# Fitting an antibody to the KH domain of ribosomal protein uS3

The surface this antibody covers has three parts: a pair of helical segments, a loop of glycines and lysine between them, and a neighbouring β-strand. It belongs to the KH type-2 domain of small ribosomal subunit protein uS3 from Methanospirillum hungatei JF-1.

Target sequence: VERHLGHELKRAGYGGMDLIRTPLGTQVTIFAEKPGIVIGKGGKVVRTLTQDLATTYGVESPQIEVQQVD

Starting antibody Fv: VH: QVQLQQSGPRLVRPSQTLSLTCAISGDSVSSSYILWSWIRQSPSRGLEWLGRTYRLGSRYDDYAVSVKSRITVNPDTSRNQFTLQLNSVTPEDTALYYCARVGFGGDDGLGAFDYWGQGTLVTVSS VL: QSALTQPASVSGSPGQSITISCTGTSSNIGDTDLVSWYQQHPDKAPKVLLYEVNKRPSGVSSRFSGSKSGNTASLTISGLQAEDQADYHCSSFDDDDEAVFGGGTKLTVL

Predicted structure:
């Protein structure tokens, strides 16, 4: 998972991730310098990442959040 | 069913601030990945995207370069709405203003403005 | 000076097929799948017809179809009906992630 995010989000200034199970699913916090690139054109990037987390990596009900870092 | 209901004044004087509100039902302004957007339409410029507000944990905003110095889009979680403020208006800001969202989900509305408000015609005139 | 170029008008008779073009650049049409189309009747807000070039939302007739070749996206309406008389807008996102629109095409059903 983390290697995949590092590759896909390199332009966003990817700085790591954290996973937390919640009653509503799995909170996936992405640390990035440029949150707009994480969401992508029309929200496509974040939607694709969410799908990959759920289908490829088996993350239950992933919900992506971004914390902006310098 | 998502519905967007607009409100706000229809006449604004030059140099004043245009303020419009978009009330949301069937969704939350705090929903992740949803791009809550303002778009305007005029005969001379057609449809013109103005800006958006969205959440990825924190709140983030993006604005069109053409209006970036004058625009603010604010979410209001307590009233489940978002607003447009456009400062220092001129008659060239006369247009039909729409709020719209870009949704998240598998097969529905990806990368598209899937729900629109009813439109508010704003005239900027002395 | 729309970022995307559409014909100003097209016309057709009931039962015919018509195509509306939307031409941009490699960055906003050619290399992206985020092209969408909107129908707008007089005094109404736009309504999404197609997203991701050729996908239809639930409730949109299969008479509306989309395609893309090079830097031109196309909306095709088959079996033209009187209620199809409206304005049609294409849209995409530019390199700065701003939404851009075509100038619109007025469809007249004869």
């Amino acid at each position: 998972v983390e290697r995949h995010l590092g590759h896909e989000l390199k332009r966003a200034g990817y700085g790591g991730m954290d996973l937390i199970r919640t009653p509503l699913g799995t909170q996936v916090t992405i640390f990035a310098e440029k949150p707009g690139i994480v969401i992508g054109k029309g929200g496509k990037v974040v939607r694709t990442l969410t799908q990959d987390l759920a289908t490829t990596y088996g993350v239950e009900s992933p919900q992506i959040e971004v914390q902006q870092v310098d | 069913q998502v519905q967007l209901q607009q409100s706000g004044p229809r006449l604004v004087r030059p140099s004043q601030t245009l303020s419009l509100t978009c009330a949301i039902s069937g969704d939350s302004v705090s929903s992740s990945y949803i791009l809550w957007s303002w778009i305007r339409q005029s005969p001379s410029r057609g449809l013109e995207w103005l800006g958006r507000t969205y959440r990825l944990g924190s709140r983030y905003d993006d604005y069109a370069v053409s209006v970036k110095s004058r625009i603010t889009v604010n979410p209001d979680t307590s009233r489940n709405q978002f607003t447009l403020q456009l400062n220092s208006v001129t008659p060239e800001d006369t247009a039909l203003y729409y709020c719209a969202r870009v949704g998240f989900g598998g097969d529905d509305g990806l990368g598209a403005f899937d729900y629109w408000g009813q439109g508010t015609l704003v005239t900027v005139s002395s | 000076q729309s970022a995307l170029t559409q014909p100003a008008s097209v016309s057709g008779s009931p039962g015919q097929s018509i195509t509306i073009s939307c031409t941009g650049t490699s960055s906003n049409i050619g290399d992206t799948d985020l092209v969408s189309w909107y129908q707008q009747h007089p005094d109404k807000a736009p309504k999404v017809l197609l997203y991701e070039v050729n996908k239809r939302p639930s409730g949109v007739s299969s008479r509306f179809s989309g395609s893309k070749s090079g830097n031109t996206a196309s909306l095709t309406i088959s079996g033209l009906q009187a209620e199809d008389q409206a304005d049609y807008h294409c849209s995409s996102f530019d390199d700065d992630d701003e939404a851009v629109f075509g100038g619109g095409t007025k469809l007249t059903v004869l």

All structures and binding effects described here come from computation rather than measurement. Antibody residues are marked heavy or light and are numbered sequentially along each chain, not by an antibody scheme. Residues without a chain label belong to the target. Each design is built on the best design so far and compared with it.

## The strand edge and the lysine loop

Design 1. Heavy L56, in CDR-H2, rests against I39 and V66 and makes a backbone-to-backbone hydrogen bond with V66. Heavy L110, in CDR-H3, lies against R47. What does heavy L56F + L110D do?

Result: Predicted binding is greatly reduced, and the antibody has no reliable placement on the target. The ring may crowd the strand, or the aspartate may remove useful nonpolar contact, but the two effects cannot be separated.

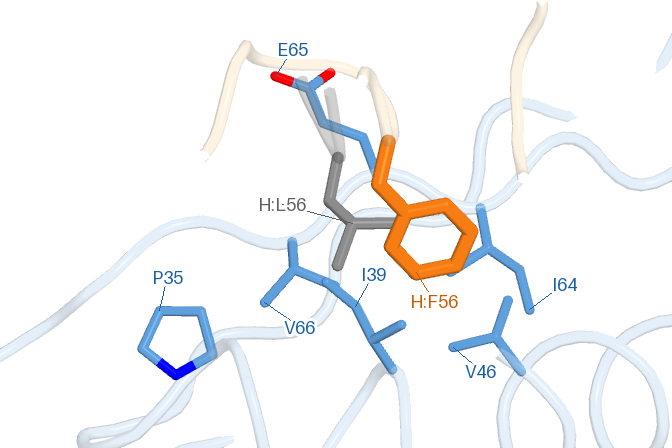
Heavy L56F near target I39, V46, I64 and V66, with the old side chain in gray, the new one in orange and target residues in blue. Only one of the repeated predictions is pictured each time, with dashes for its possible hydrogen bonds; the text follows the consensus of the predictions, so the two can differ.

Design 2. Heavy Y33, in CDR-H1, touches V46 and I64 and hydrogen-bonds to T50 and the I64 backbone. How does heavy Y33L fare?

Result: This single replacement is predicted to be strongly deleterious, leaving no dependable model of the complex. Leucine is hydrophobic, but probably lacks the reach and hydrogen bonding that suit tyrosine to this site.

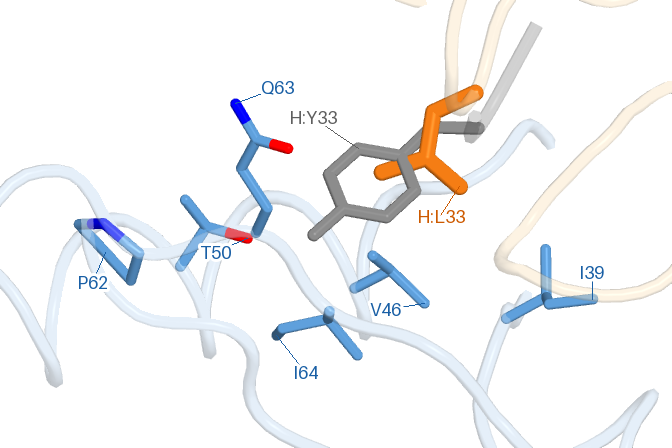
Heavy Y33L with target V46, T50 and I64.

Design 3. Light D95, in CDR-L3, forms a salt bridge with K41. What happens when light D95N removes its charge?

Result: Predicted binding is essentially unchanged, and the starting design stays. The salt bridge goes, but the asparagine's backbone bonds to R11, while light D97 gains contact with G40 and a hydrogen bond to the K41 backbone. These may offset the loss.

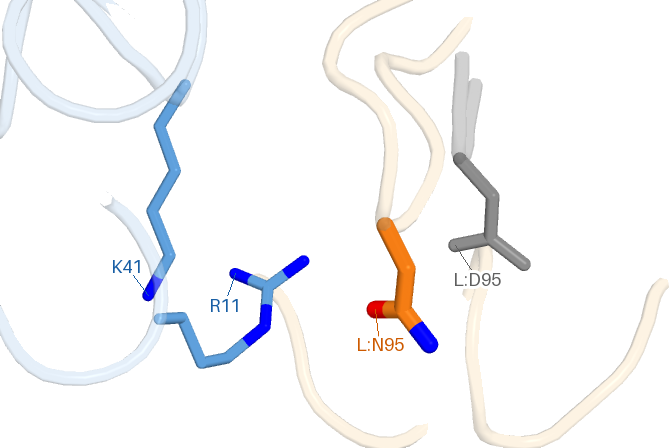
Light D95N with target R11 and K41.

Design 4. Heavy L56 sits against I39 and V66, whereas heavy G105 in CDR-H3 has no consistent target contact. What follows from heavy L56Y + G105D?

Result: The pair is expected to reduce affinity sharply, and no trustworthy pose emerges. A second poor outcome with a ring at heavy 56 suggests limited room, although losing the flexible glycine could also matter.

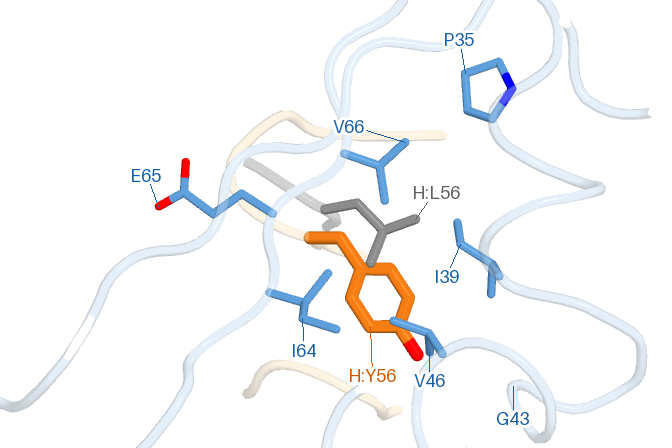
Heavy L56Y among target I39, V46, I64 and V66.

Design 5. Heavy L56T + L110I puts β-branched residues in place of the leucines that meet I39 and V66, and R47, respectively. How does the interface respond?

Result: The modelled interface deteriorates, less severely than with the aromatic pairs, and the pose is again uncertain. Threonine may be too short and polar for its hydrophobic neighbours, or isoleucine may fit poorly against R47.

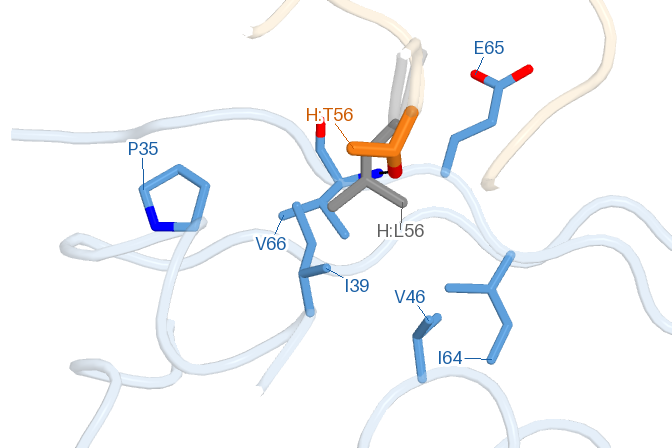
Heavy L56T among target I39, V46, I64 and V66.

## Around the helices

Design 6. Heavy G106, in CDR-H3, makes no lasting contact with the target. What is the effect of heavy G106P?

Result: It is predicted to boost binding greatly, and this becomes the best design so far. Proline only grazes R47, but the backbone of heavy G105 gains a hydrogen bond to that arginine, while light D33 loses its salt bridge with K44. Proline restricts backbone motion, so it may hold the loop in a shape suited to binding.

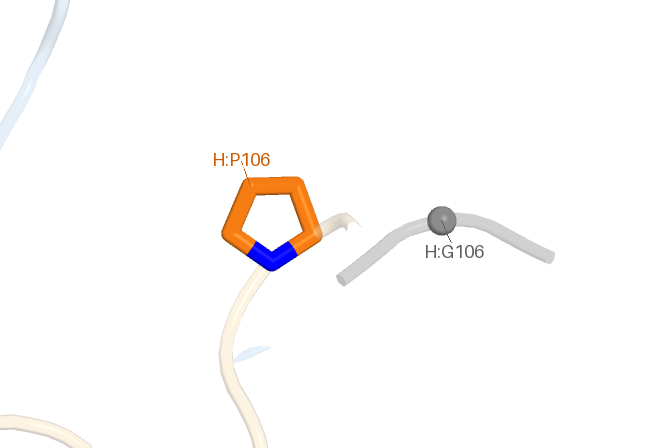
Heavy G106P, with no target residue near enough to be drawn.

Design 7. Heavy Y60, in CDR-H2, now contacts P35 and V66 and hydrogen-bonds to the backbones of V66 and Q68. Heavy F104, in CDR-H3, covers G43 and V46. What comes of heavy Y60S + F104Y?

Result: Predicted binding is much reduced. Serine scarcely reaches P35 and makes neither strand bond, while the new tyrosine keeps the phenylalanine's contacts and adds I39. Heavy S58 gains a bond to the V66 backbone, and heavy Y33 loses its bond to T50. The missing ring and hydrogen bonds at heavy 60 seem the likelier cause.

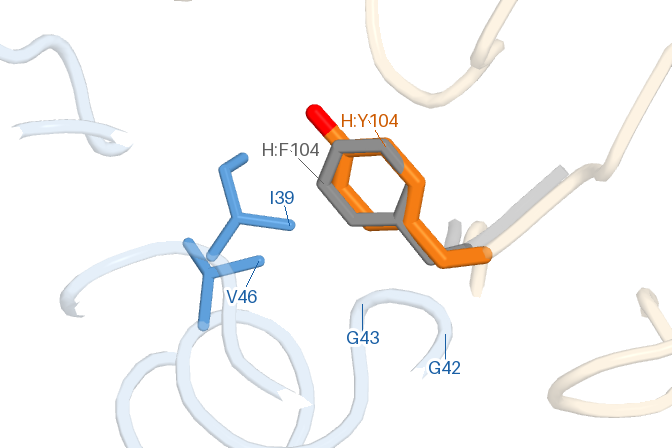
Heavy F104Y with target I39, G42, G43 and V46.

Design 8. Heavy F104 lies on G43 and V46, and light F93, in CDR-L3, on K41 and G42. What if each gains a hydroxyl through heavy F104Y + light F93Y?

Result: The combination is predicted to be neutral and is not kept. Heavy Y104 shifts to R47, touching it and bonding to it through the backbone, while light Y93 keeps the same partners. Heavy-chain contacts form with I39 and G36, and hydrogen bonds to T50 and K41 disappear. This tolerance points further toward heavy Y60S as the problem in design 7.

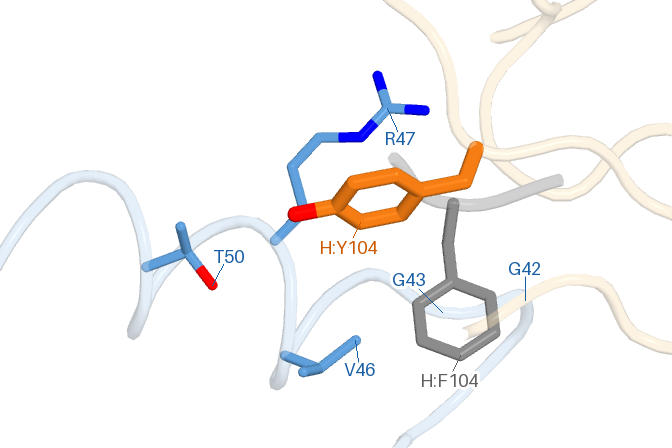
Heavy F104Y with target G43, V46, R47 and T50.

Design 9. Heavy G109, in CDR-H3, brushes R47, and light D97, in CDR-L3, leans on K41. Where does heavy G109P + light D97Q lead?

Result: Predicted binding is improved, and both replacements are carried forward. The proline has no persistent target contact, the glutamine settles against I37, and heavy Y33 loses its bond to T50. These contacts do not readily explain the gain. Further stiffening of CDR-H3 is plausible, but neither replacement is tested alone.

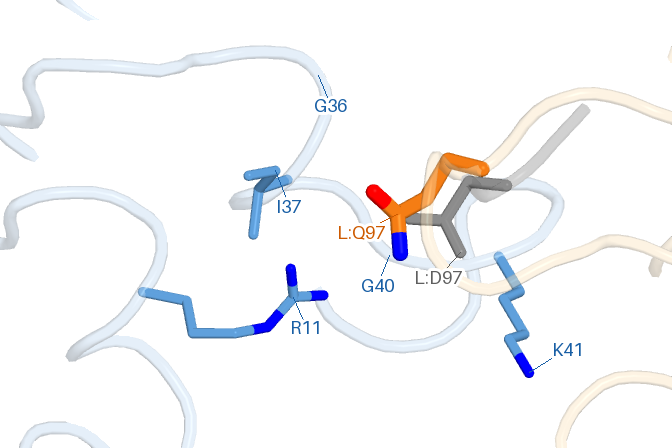
Light D97Q with target G36, I37, G40 and K41.

Design 10. Heavy L35, in CDR-H1, touches G42. Heavy L56 now lies along E65 and V66, still bonded to the V66 backbone. What does heavy L35F + L56M bring?

Result: The pair is expected to enhance affinity and joins the best design so far. Phenylalanine spreads over I39, G42 and G43, while methionine reaches I39, V46 and I64 and preserves the backbone bond. Heavy Y33 regains its bond to T50 and heavy S58 bonds to Q67, though a few other contacts go, including the bond from heavy Y60 to Q68.

Glycines leave a flat surface that a ring can cover, and flexible, unbranched methionine may enter a hydrophobic patch that rings and threonine fit poorly. Either or both could account for the gain.

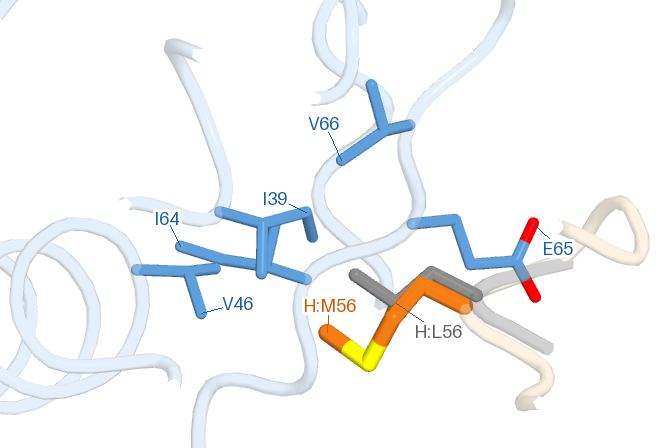
Heavy L56M with target I39, V46, I64 and V66.

## The lysine loop and its flanks

Design 11. Light Q97 now hydrogen-bonds to the backbone of G36. How does light Q97H compare?

Result: Predicted binding is about the same, so glutamine stays. Histidine makes only glancing contact with G36, and light D95 no longer nestles against K41. The bond to G36 appears to contribute little.

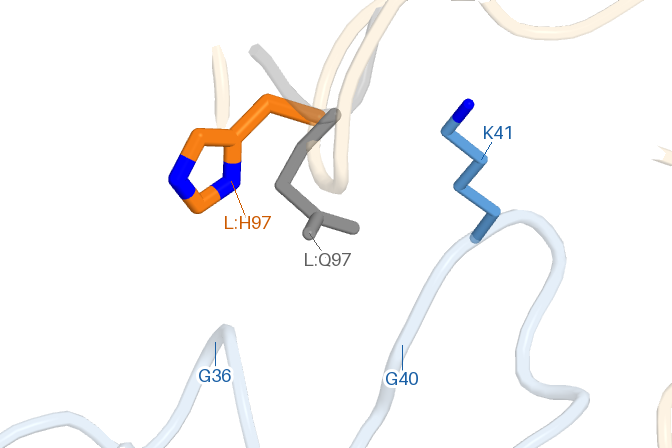
Light Q97H with target G36, G40 and K41.

Design 12. Light T32, in CDR-L1, just reaches K41, while light F93 covers K41 and G42. What happens with light T32D + F93Y?

Result: The replacements are predicted to be neutral and are left behind. Light D32 and light D31 both form salt bridges with K41, and the tyrosine keeps the ring contacts and adds a backbone bond to it. Contacts also appear at K44 and G40, but light D95 lets go of K41. The lysine seems to trade partners without net gain.

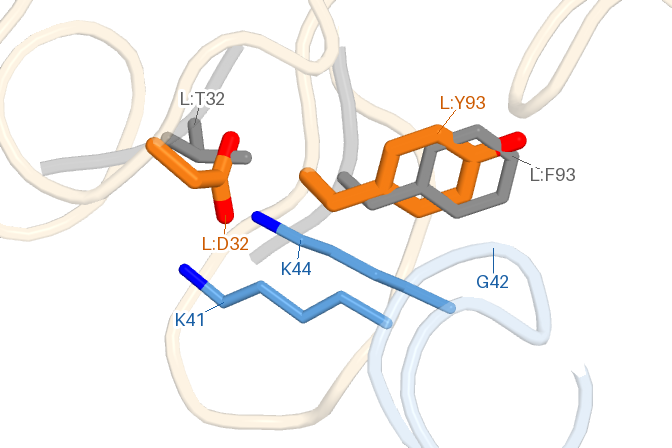
Light T32D + F93Y with target K41, G42 and K44.

Design 13. Light Q97N shortens the residue bonded to the G36 backbone by one carbon. What is the consequence?

Result: Expected affinity holds level, and glutamine is retained. Asparagine bonds to the G40 and G42 backbones and touches K41, while heavy F35 loses G43 and light D95 loses its packing against K41. The exposed backbone here apparently offers several comparable arrangements.

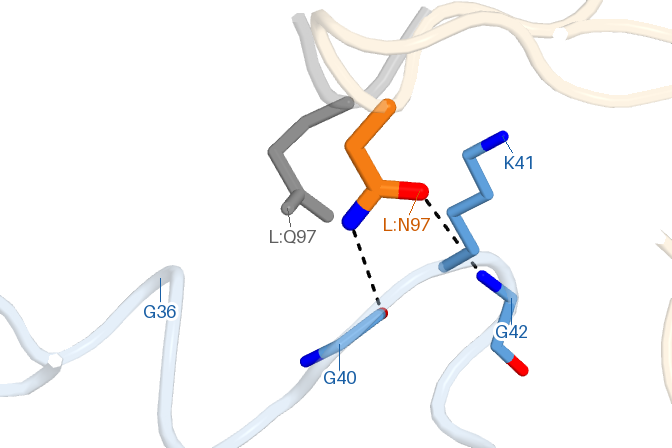
Light Q97N with target G36, G40, K41 and G42.

## From the strand across to the basic residues

Design 14. Heavy G57, in CDR-H2, skims E65, and heavy Y60 rests on P35 while bonding to the V66 backbone. How does heavy G57K + Y60M fare?

Result: This design is predicted to diminish binding. Lysine contacts Q67 and bonds to E65 through its backbone, and methionine keeps the P35 contact but loses the V66 bond. Serine at heavy 60 also loses that bond, which suggests it matters, although the lysine may share responsibility.

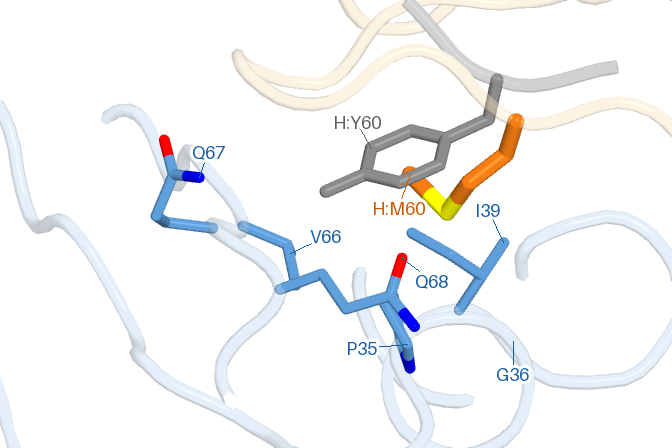
Heavy Y60M with target P35, V66, Q67 and Q68.

Design 15. The ring of light F93 lies across K41 and G42. What does light F93M do?

Result: The replacement is predicted to be neutral, and phenylalanine stays. Methionine touches G42 alone, so a sizeable nonpolar side chain may suffice here, aromatic or not.

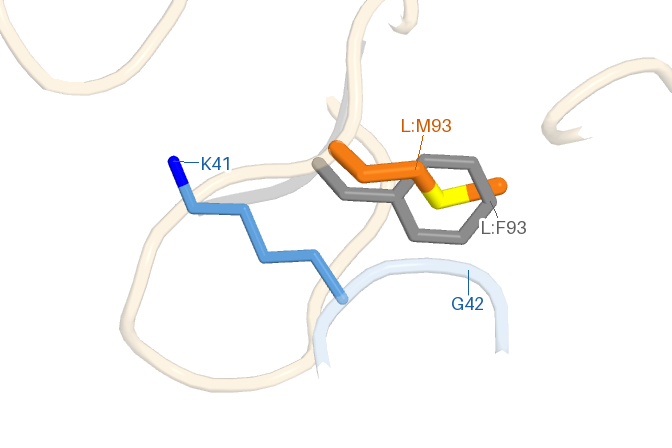
Light F93M with target K41 and G42.

Design 16. Heavy Y33 touches T50 and hydrogen-bonds to it and to the I64 backbone. Heavy L110 lies against K44 and R47. What comes of heavy Y33H + L110D?

Result: The modelled interface deteriorates badly. Aspartate forms salt bridges with K44 and R47, and light E52 adds another with K44, yet histidine retains only a faint contact with I64. Given design 2, losing the tyrosine is a likely cause. Aspartate may contribute too, since burying a charge means shedding its water.

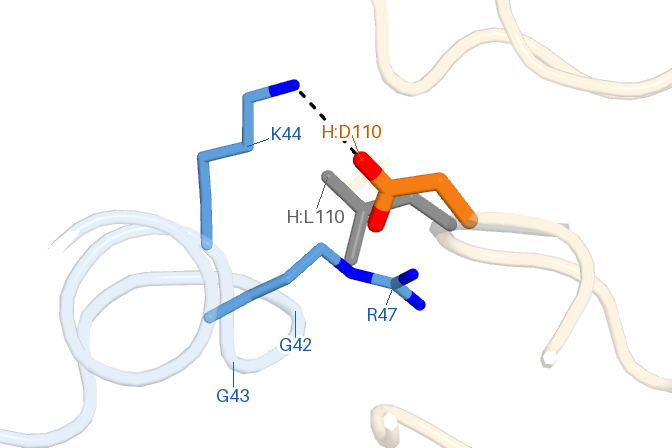
Heavy L110D with target G42, G43, K44 and R47.

Design 17. Light T32 has only marginal contact with K41. What is the effect of the larger, nonpolar side chain in light T32I?

Result: Predicted binding is effectively unchanged, and the replacement is not adopted. Isoleucine rests against K41, while heavy S58 loses its bond to Q67. Extra contact with a flexible lysine probably offers little.

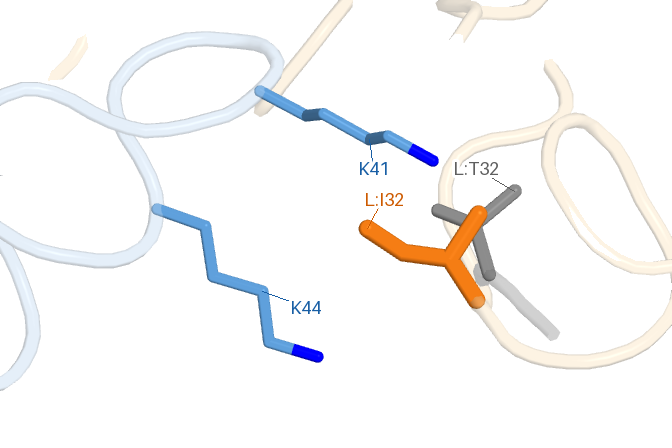
Light T32I with target K41 and K44.

## The interface as a whole

The overall best is design 10, which carries heavy L35F + L56M + G106P + G109P and light D97Q. Its predicted binding is greatly improved over the start, and its interface is modelled with confidence.

Final antibody Fv: VH: QVQLQQSGPRLVRPSQTLSLTCAISGDSVSSSYIFWSWIRQSPSRGLEWLGRTYRMGSRYDDYAVSVKSRITVNPDTSRNQFTLQLNSVTPEDTALYYCARVGFGPDDPLGAFDYWGQGTLVTVSS VL: QSALTQPASVSGSPGQSITISCTGTSSNIGDTDLVSWYQQHPDKAPKVLLYEVNKRPSGVSSRFSGSKSGNTASLTISGLQAEDQADYHCSSFDDDQEAVFGGGTKLTVL

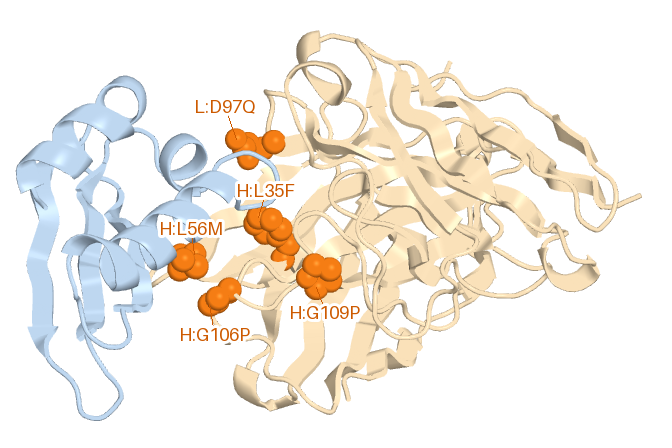
The whole final complex, with the target in pale blue, the antibody in pale orange and side chains that differ from the start as orange spheres.

The predictions favor a heavy chain that hydrogen-bonds to the target's strand and covers the hydrophobic patch beside it. Tyrosine at heavy 33, bonded to the I64 backbone, has direct support, though its bond to T50 seems dispensable. Paired replacements support tyrosine at heavy 60 for P35 and V66, methionine at heavy 56 for I39, V46 and I64, and phenylalanine at heavy 35 over the loop glycines.

Near R47, they favor proline at heavy 106, and possibly at heavy 109, with the CDR-H3 backbone supplying hydrogen bonds and leucine retained at heavy 110. The light chain around K41 is more permissive, accepting several polar residues at light 97 and either a ring or methionine at light 93.

The predictions argue against replacing the tyrosines at heavy 33 and 60 and, less certainly, against rings or threonine at heavy 56 and aspartate at heavy 110. Although K41, K44 and R47 make this surface positively charged, no design that adds an acidic residue improves predicted binding.